# A nanobody against a DUF559 domain-containing protein

The target, a DUF559 domain-containing protein from a Hyphomonadaceae bacterium: MRNAKTQKFARSLRNSPTKAETILWKILRNLNIEKVKFRRQHPIPPYITDFAALEIKLIIEVDGATHSTEAELMYDQARTNFLVEKGFEIIRVWNDDIYKNLSGVLEYLASRISELKQTNKQTH

The starting nanobody (VHH): QVQLVESGGGLVQAGGSLRLSCAASGSFFSRDVMGWYRQAPGKQRELVAAINSRGNTGYADSVKGRFTISRDNAKNTVYLQMNSLKPGDTAVYYCNLLRRRPGGESAYWGQGTQVTVSS

In silico complex, binder last:
């Protein structure tokens, strides 16, 4: 699906994560929930995702408290619909929840990953 | 589950106007974003306009100044006022709702309404 050029660009972007993204990445990688592999800063052209588990078509986005401009509204609407139409489930996790309720975030993600893995197996 | 029903499409001459309506089966949530997409034959579906629950709007460059998105929360309805229509605006227009929840995002689509702009 991806070519070598896109893979090289994606590796370049992975070198600049936010603090909340770094915390979540460490956990996703170390906990190996249901043996699901995540990629960070994964391209699904024309977009780049924060974390993607292609096996179960799950995207996890770390979202800060930012104001929506016209450009941000249009970009986010188009991006989200594109990814959903491609069959991806998108879970947004707030920065504050990562900092202040990490156990709740992990519990929710583990439950959702397990559900998606079961569903994806049945559609194989 | 939300059902979306579009109306107001049709045939119109270039320079004319149409108003599309999208009625939702239930109330809008505070994190809902409504949008209008269009798809011409042989082309990818493109976002035309979006509006969030605070009334902030956005438009594709190709329709800016000519199209206006609005919403009526009491009627659970979103509108697209299309003025100064051009033949290039000919497409099937789809209403879209993105509903954001802690458990994920859901997208709902209407069935589409044909808009044909004759020269």
């Amino acid at each position: 699906m991806r070519n070598a050029k896109t893979q090289k660009f994606a590796r370049s972007l992975r070198n600049s994560p936010t603090k909340a993204e770094t915390i979540l990445w460490k956990i996703l990688r170390n906990l190996n929930i249901e043996k699901v592999k995540f990629r960070r800063q994964h391209p699904i052209p024309p977009y780049i995702t924060d974390f993607a588990a292609l096996e179960i078509k799950l995207i996890i986005e770390v979202d800060g408290a930012t104001h929506s401009t016209e450009a941000e509204l249009m970009y986010d609407q188009a991006r989200t619909n594109f990814l959903v139409e491609k069959g991806f489930e998108i879970i947004r996790v707030w920065n504050d929840d990562i900092y202040k309720n990490l156990s709740g975030v992990l519990e929710y993600l583990a439950s959702r990953i397990s559900e998606l893995k079961q569903t994806n197996k049945q559609t194989h | 589950q939300v059902q979306l029903v579009e109306s107001g499409g049709g045939l119109v001459q270039a320079g004319g106007s149409l108003r599309l309506s999208c009625a939702a089966s239930g109330s809008f949530f505070s994190r809902d974003v409504m949008g209008w997409y269009r798809q011409a034959p042989g082309k990818q579906r493109e976002l035309v306009a979006a509006i969030n629950s605070r009334g902030n709007t956005g438009y594709a460059d190709s329709v800016k100044g000519r199209f206006t998105i609005s919403r009526d929360n009491a009627k659970n309805t979103v509108y697209l006022q299309m003025n100064s229509l051009k033949p290039g605006d000919t497409a099937v227009y789809y209403c879209n709702l993105l509903r954001r929840r802690p458990g994920g995002e859901s997208a709902y689509w209407g069935q589409g309404t044909q808009v044909t702009v004759s020269s």

The nanobody lies along a target helix that presents E70, L73, M74, D76, Q77, T80 and N81. Its CDR2 sits near the beginning of this helix, while CDR1 and several framework residues meet the middle. CDR3 crosses the helix to reach target strand residues I90 and R92, and Y108 on another helix.

Residues are numbered sequentially along each chain, not by an antibody scheme. All structures and binding outcomes here are predicted rather than measured. Each round mutates the parent, the best design so far, and is judged against it.

## Along the central helix

Round 1 makes L98F in CDR3, where the leucine rests against target Q77, T80 and N81. Predicted affinity falls. The variant cannot be placed on the target with confidence, so its contacts are unknown. A rigid aromatic ring may fit this stretch of helix less well than leucine does, and L98 stays.

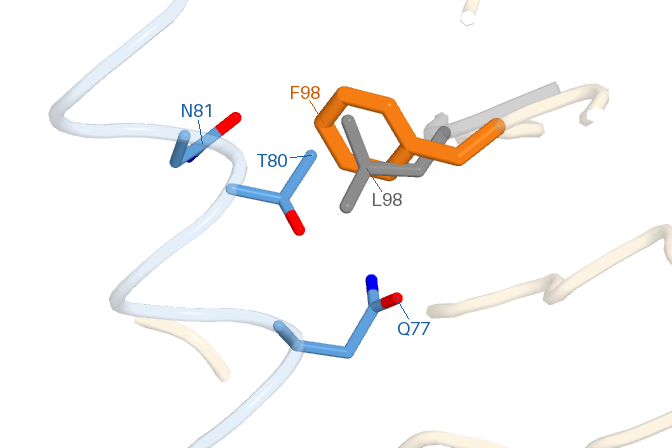
L98F beside target Q77, T80 and N81, with the old side chain in gray, the new one in orange and target residues in blue. The close-ups each come from a single predicted structure, whose polar contacts are dashed; the description keeps to bonds found in a majority of the models.

Round 2 makes G58A in CDR2, at a glycine that only grazes target E70, L73 and M74. Predicted binding is sharply reduced, and no reliable pose emerges. Since alanine adds just a methyl group, either space is probably very tight or the backbone needs a conformation that favors glycine.

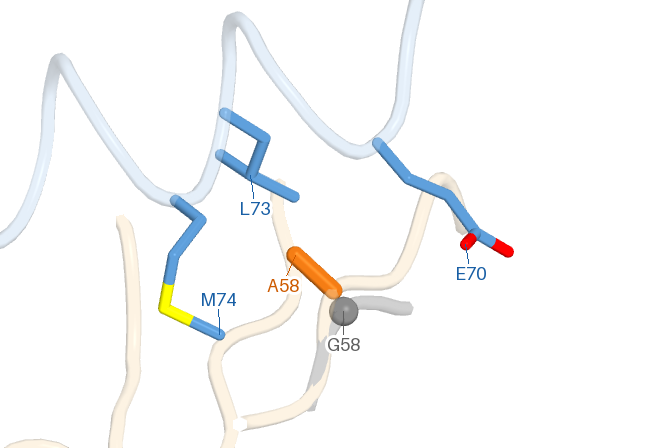
G58A near target E70, L73 and M74.

Round 3 makes Y59I next door, where the tyrosine's backbone forms a hydrogen bond with target E70. Predicted binding is essentially unchanged. Isoleucine loses that bond and merely brushes E70 and M74, which suggests that neither the bond nor the ring contributes much. The parent is retained.

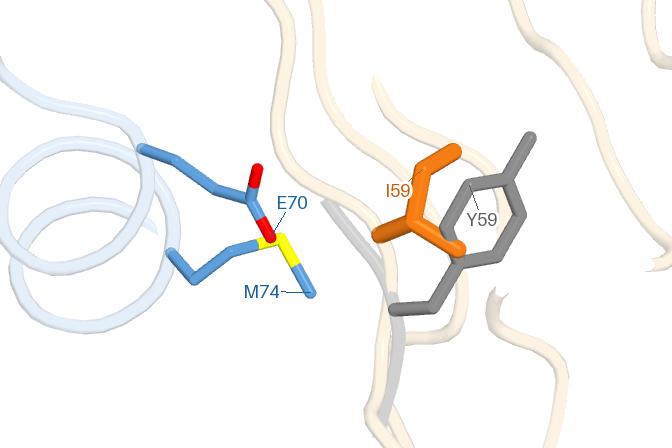
Y59I with target E70 and M74.

Round 4 combines G35D in CDR1 with L98I. The glycine lightly touches target Q77, and the leucine lies on Q77, T80 and N81. The pair is expected to hurt, and it yields no trustworthy pose. Aspartate might bury a charge, or the branching of isoleucine might fit poorly, but the two effects cannot be separated.

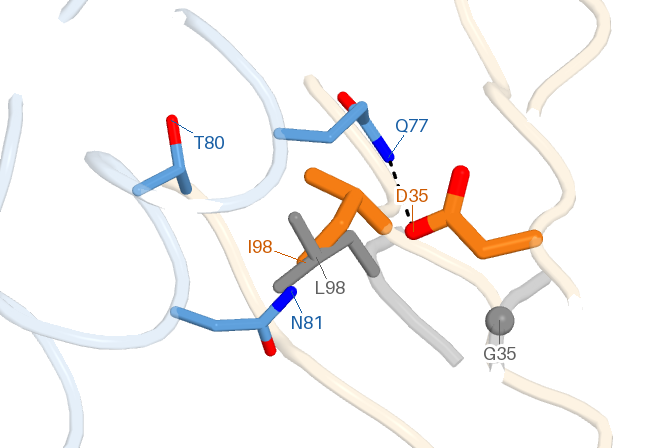
G35D and L98I facing target Q77, T80 and N81.

Round 5 makes V33E in CDR1, replacing a valine that sits against target L73 and Q77. Predicted affinity rises, and this design becomes the parent. The glutamate gives up the valine's packing and lies near target D76, a like charge. Elsewhere, binder A50 settles against Q77, and binder R100 stops packing against target R92. These contacts do not readily explain the gain, although a polar side chain may suit the polar surroundings.

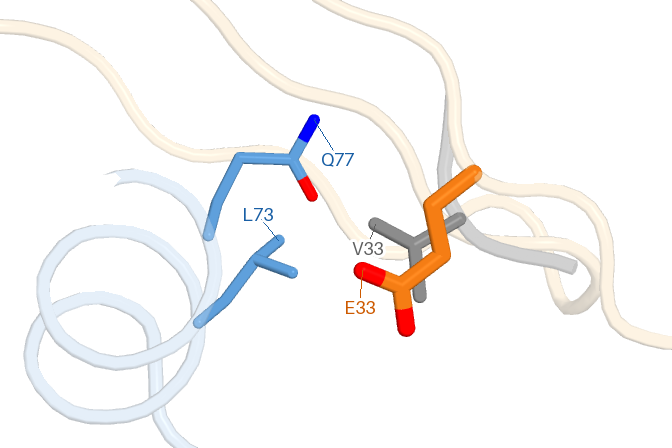
V33E beside target L73 and Q77.

Round 6 pairs N96T with L98H in CDR3. The asparagine hydrogen-bonds to target N81, while the leucine covers Q77, T80 and N81. The variant ranks far lower, and its position on the target is uncertain. Disturbing two neighbors of N81 together may undermine the center of the interface, though neither mutation can be blamed alone.

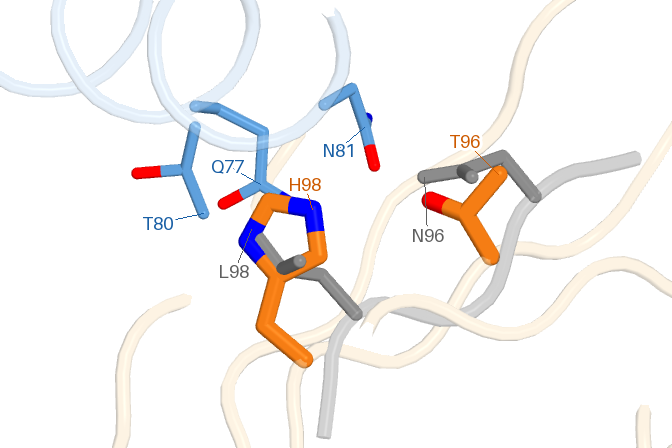
N96T and L98H with target Q77, T80 and N81.

## The strand edge and the helix near L73

Round 7 makes G104L in CDR3, where glycine has only faint contact with target E89 and I90. Predicted binding is about the same. The leucine leans on E89 and its backbone bonds to target Y108, while binder G103 loses its own bond to Y108. Binder Y37 and R100 gain hydrogen bonds to the central helix, and L47 loses packing there. The exchanges appear to cancel, and the mutation is not kept.

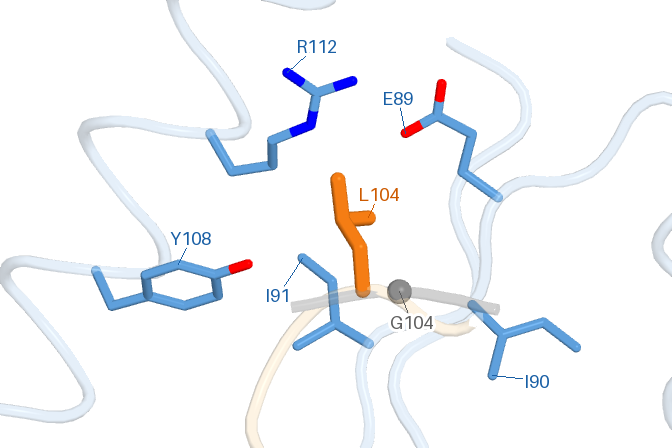
G104L among target E89, I90, I91, Y108 and R112.

Round 8 makes N56T in CDR2, at a residue that just reaches target L73. The design ranks level with the parent, which stays. Threonine skims target H67 through E70 as well as L73. Binder N52 gains a hydrogen bond to the H67 backbone and binder Y37 one to Q77, while binder L47 slips off Q77. Position 56 seems too peripheral for this modest change to matter.

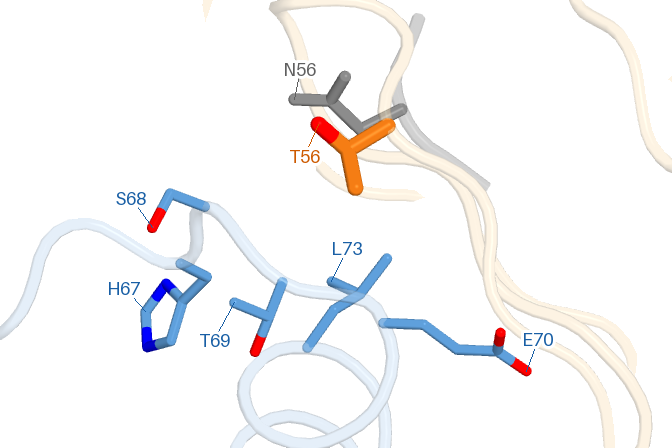
N56T near target H67, S68, T69, E70 and L73.

Round 9 makes E33I, removing the glutamate that lies close to target D76. This is predicted to diminish binding. Isoleucine restores the packing on L73 and Q77 that valine had. Binder R100 gains a salt bridge with target D63 and contact with W94, while binder G103 loses its bond to Y108. Both branched hydrophobic residues rank below glutamate, suggesting that nonpolar packing is not what this position needs.

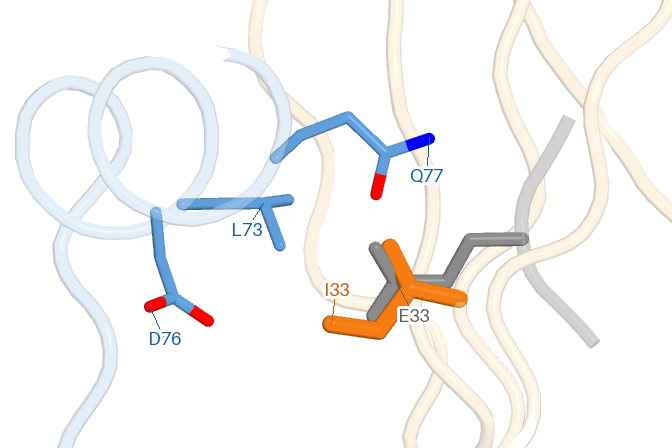
E33I beside target L73, D76 and Q77.

Round 10 combines A50M in CDR2 with A107P in CDR3. A50 rests on target L73 and Q77, and A107 grazes N81 and V84. Predicted binding is effectively unchanged. Methionine lies across L73 and M74, proline meets V84, and binder E33 and Y37 both gain hydrogen bonds to Q77. The added contacts bring no evident net benefit, and neither mutation is carried forward.

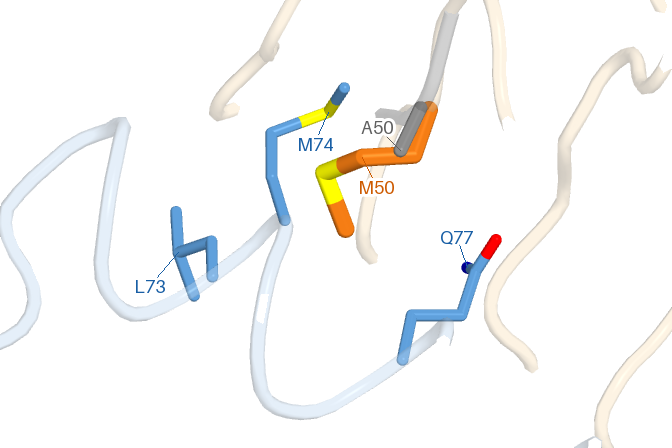
A50M with target L73, M74 and Q77.

## Between the helix and the strand

Round 11 combines Y59S with E105N. The backbone of Y59 bonds to target E70, while E105 in CDR3 lies against T80 and forms a salt bridge with R92. Predicted binding is improved, and both mutations enter the parent. Serine hardly touches E70 and M74. N105 bonds through its backbone to target E89 and through its side chain to the backbone of I90. Binder N52 and R100 also gain packing on L73 and T80, respectively, though some contacts with Q77 and Y108 are lost. A neutral amide suits an exposed strand backbone beside an acidic residue, which offers a plausible explanation, but neither mutation is tested alone.

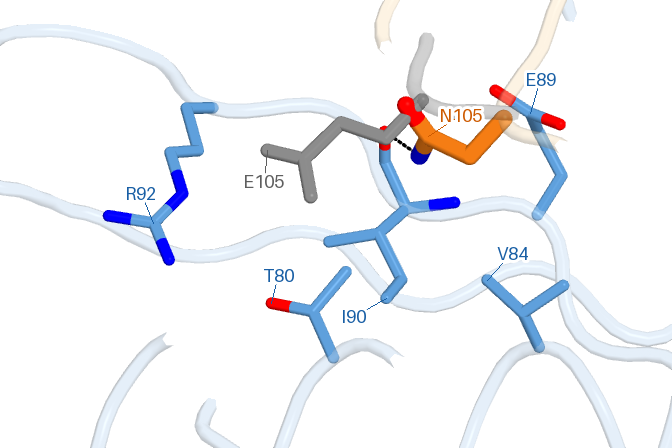
E105N among target T80, V84, E89, I90 and R92.

Round 12 makes E33I in this new parent, where the glutamate sits near target D76 and against Q77. Predicted affinity falls steeply. Isoleucine again covers L73 and Q77, and binder R31, L47 and A50 gain packing. However, binder N52 leaves L73, R100 leaves T80, and W109 loses a hydrogen bond to target E85. Glutamate may help seat the whole nanobody in a way that its own contacts do not reveal.

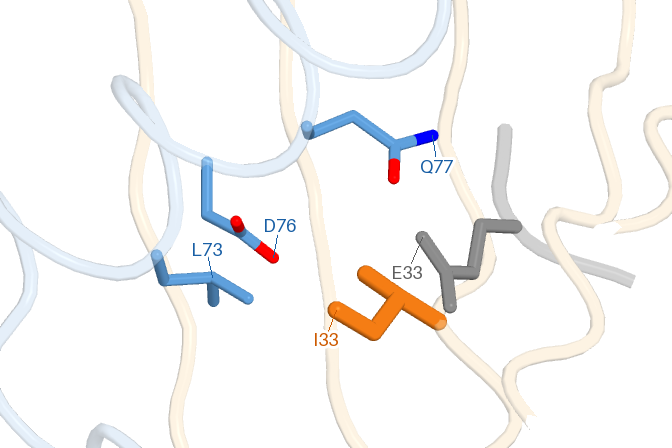
E33I with target L73, D76 and Q77.

Round 13 combines N96L with A107L. The asparagine hydrogen-bonds to target N81, and the alanine brushes N81 and V84. The variant ranks lower. Both leucines press against N81, and L107 also reaches V84 and E85. The hydrogen bond from position 96 is gone, as are binder R100's salt bridge with D76, its contact with T80, and W109's packing on E85. Trading polar partners for hydrophobic bulk probably suits this surface poorly, although each mutation's share is unknown.

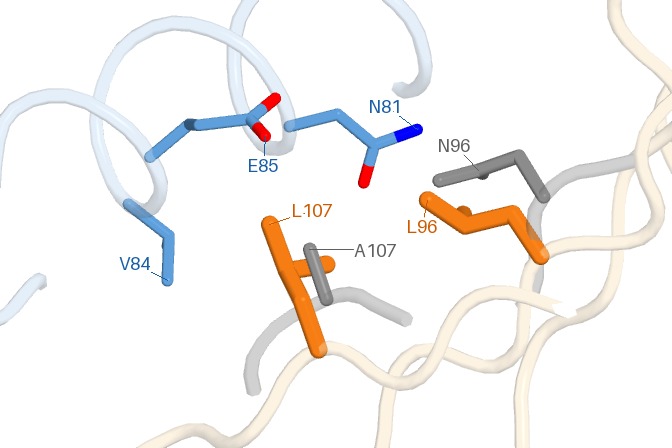
N96L and A107L facing target N81, V84 and E85.

## The CDR3 loop

Round 14 pairs L98I with G104M. In this parent L98 lies on target T80 and N81, and G104 makes glancing contact with E89. Predicted binding is reduced. Both new residues keep much the same contacts, and a few are gained elsewhere, so the contacts do not account for the loss. A preference for leucine's shape would fit every round that alters position 98, but only L98F tests that position alone.

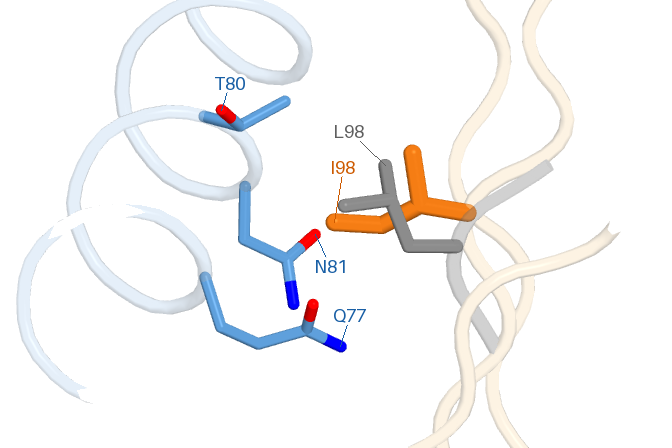
L98I beside target Q77, T80 and N81.

Round 15 makes G103S, at a glycine that scarcely reaches target R112. The mutation is expected to help, and it is kept. The serine's backbone now forms a hydrogen bond with R112. Because the bond comes from the main chain, serine may act by restricting a flexible loop to a suitable shape.

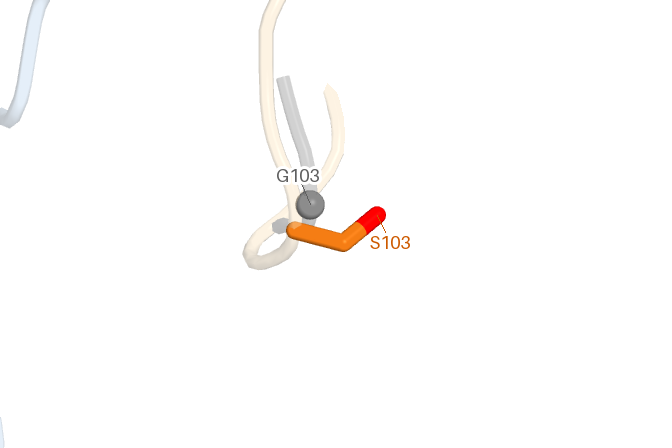
G103S in the binder, with no target residue close enough to be drawn.

## The interface as a whole

The best design carries V33E, Y59S, G103S and E105N. It ranks far higher than the starting nanobody, and its interface is predicted with moderate confidence.

Its sequence: QVQLVESGGGLVQAGGSLRLSCAASGSFFSRDEMGWYRQAPGKQRELVAAINSRGNTGSADSVKGRFTISRDNAKNTVYLQMNSLKPGDTAVYYCNLLRRRPSGNSAYWGQGTQVTVSS

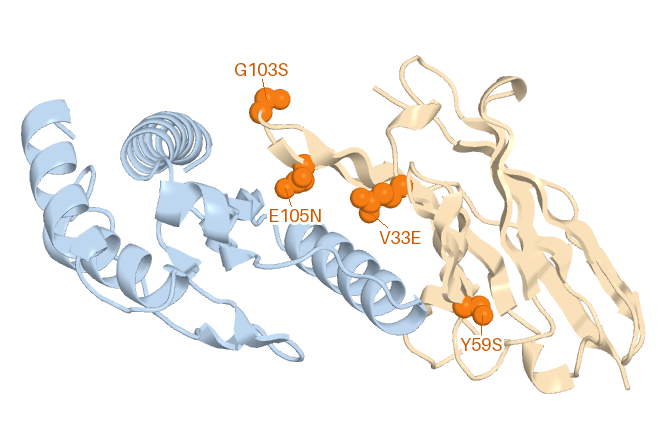
The final complex, with the target in pale blue, the binder in pale orange and the side chains that differ from the start as orange spheres.

The predictions favor a largely polar grip on the central helix. Binder Y37 and N96 hydrogen-bond to target N81, and the backbone of M34 bonds to Q77. Basic binder residues meet the helix's acids: K64 with E70, R100 with D76, and R45 with E85, which also engages binder W109. Packing comes from binder L47 on M74 and A78, N52 on L73, and L98 on T80. Most of these positions are never mutated, so their roles rest on the modelled structure.

Among the binder positions tested, the predictions favor glycine at 58, leucine at 98, and glutamate over valine or isoleucine at 33, despite the nearby target D76. In CDR3 they favor small polar residues: serine at 103, whose backbone meets target R112, and asparagine at 105, introduced together with S59, which bonds to target E89 and I90. Positions 56 and 59 appear tolerant.

The changes to avoid are added bulk at 58, a different shape at 98, a branched hydrophobic residue at 33 and, probably, loss of the amide at 96. Larger nonpolar side chains at 50, 104 and 107 bring no predicted gain in the combinations tried, even where they add contacts.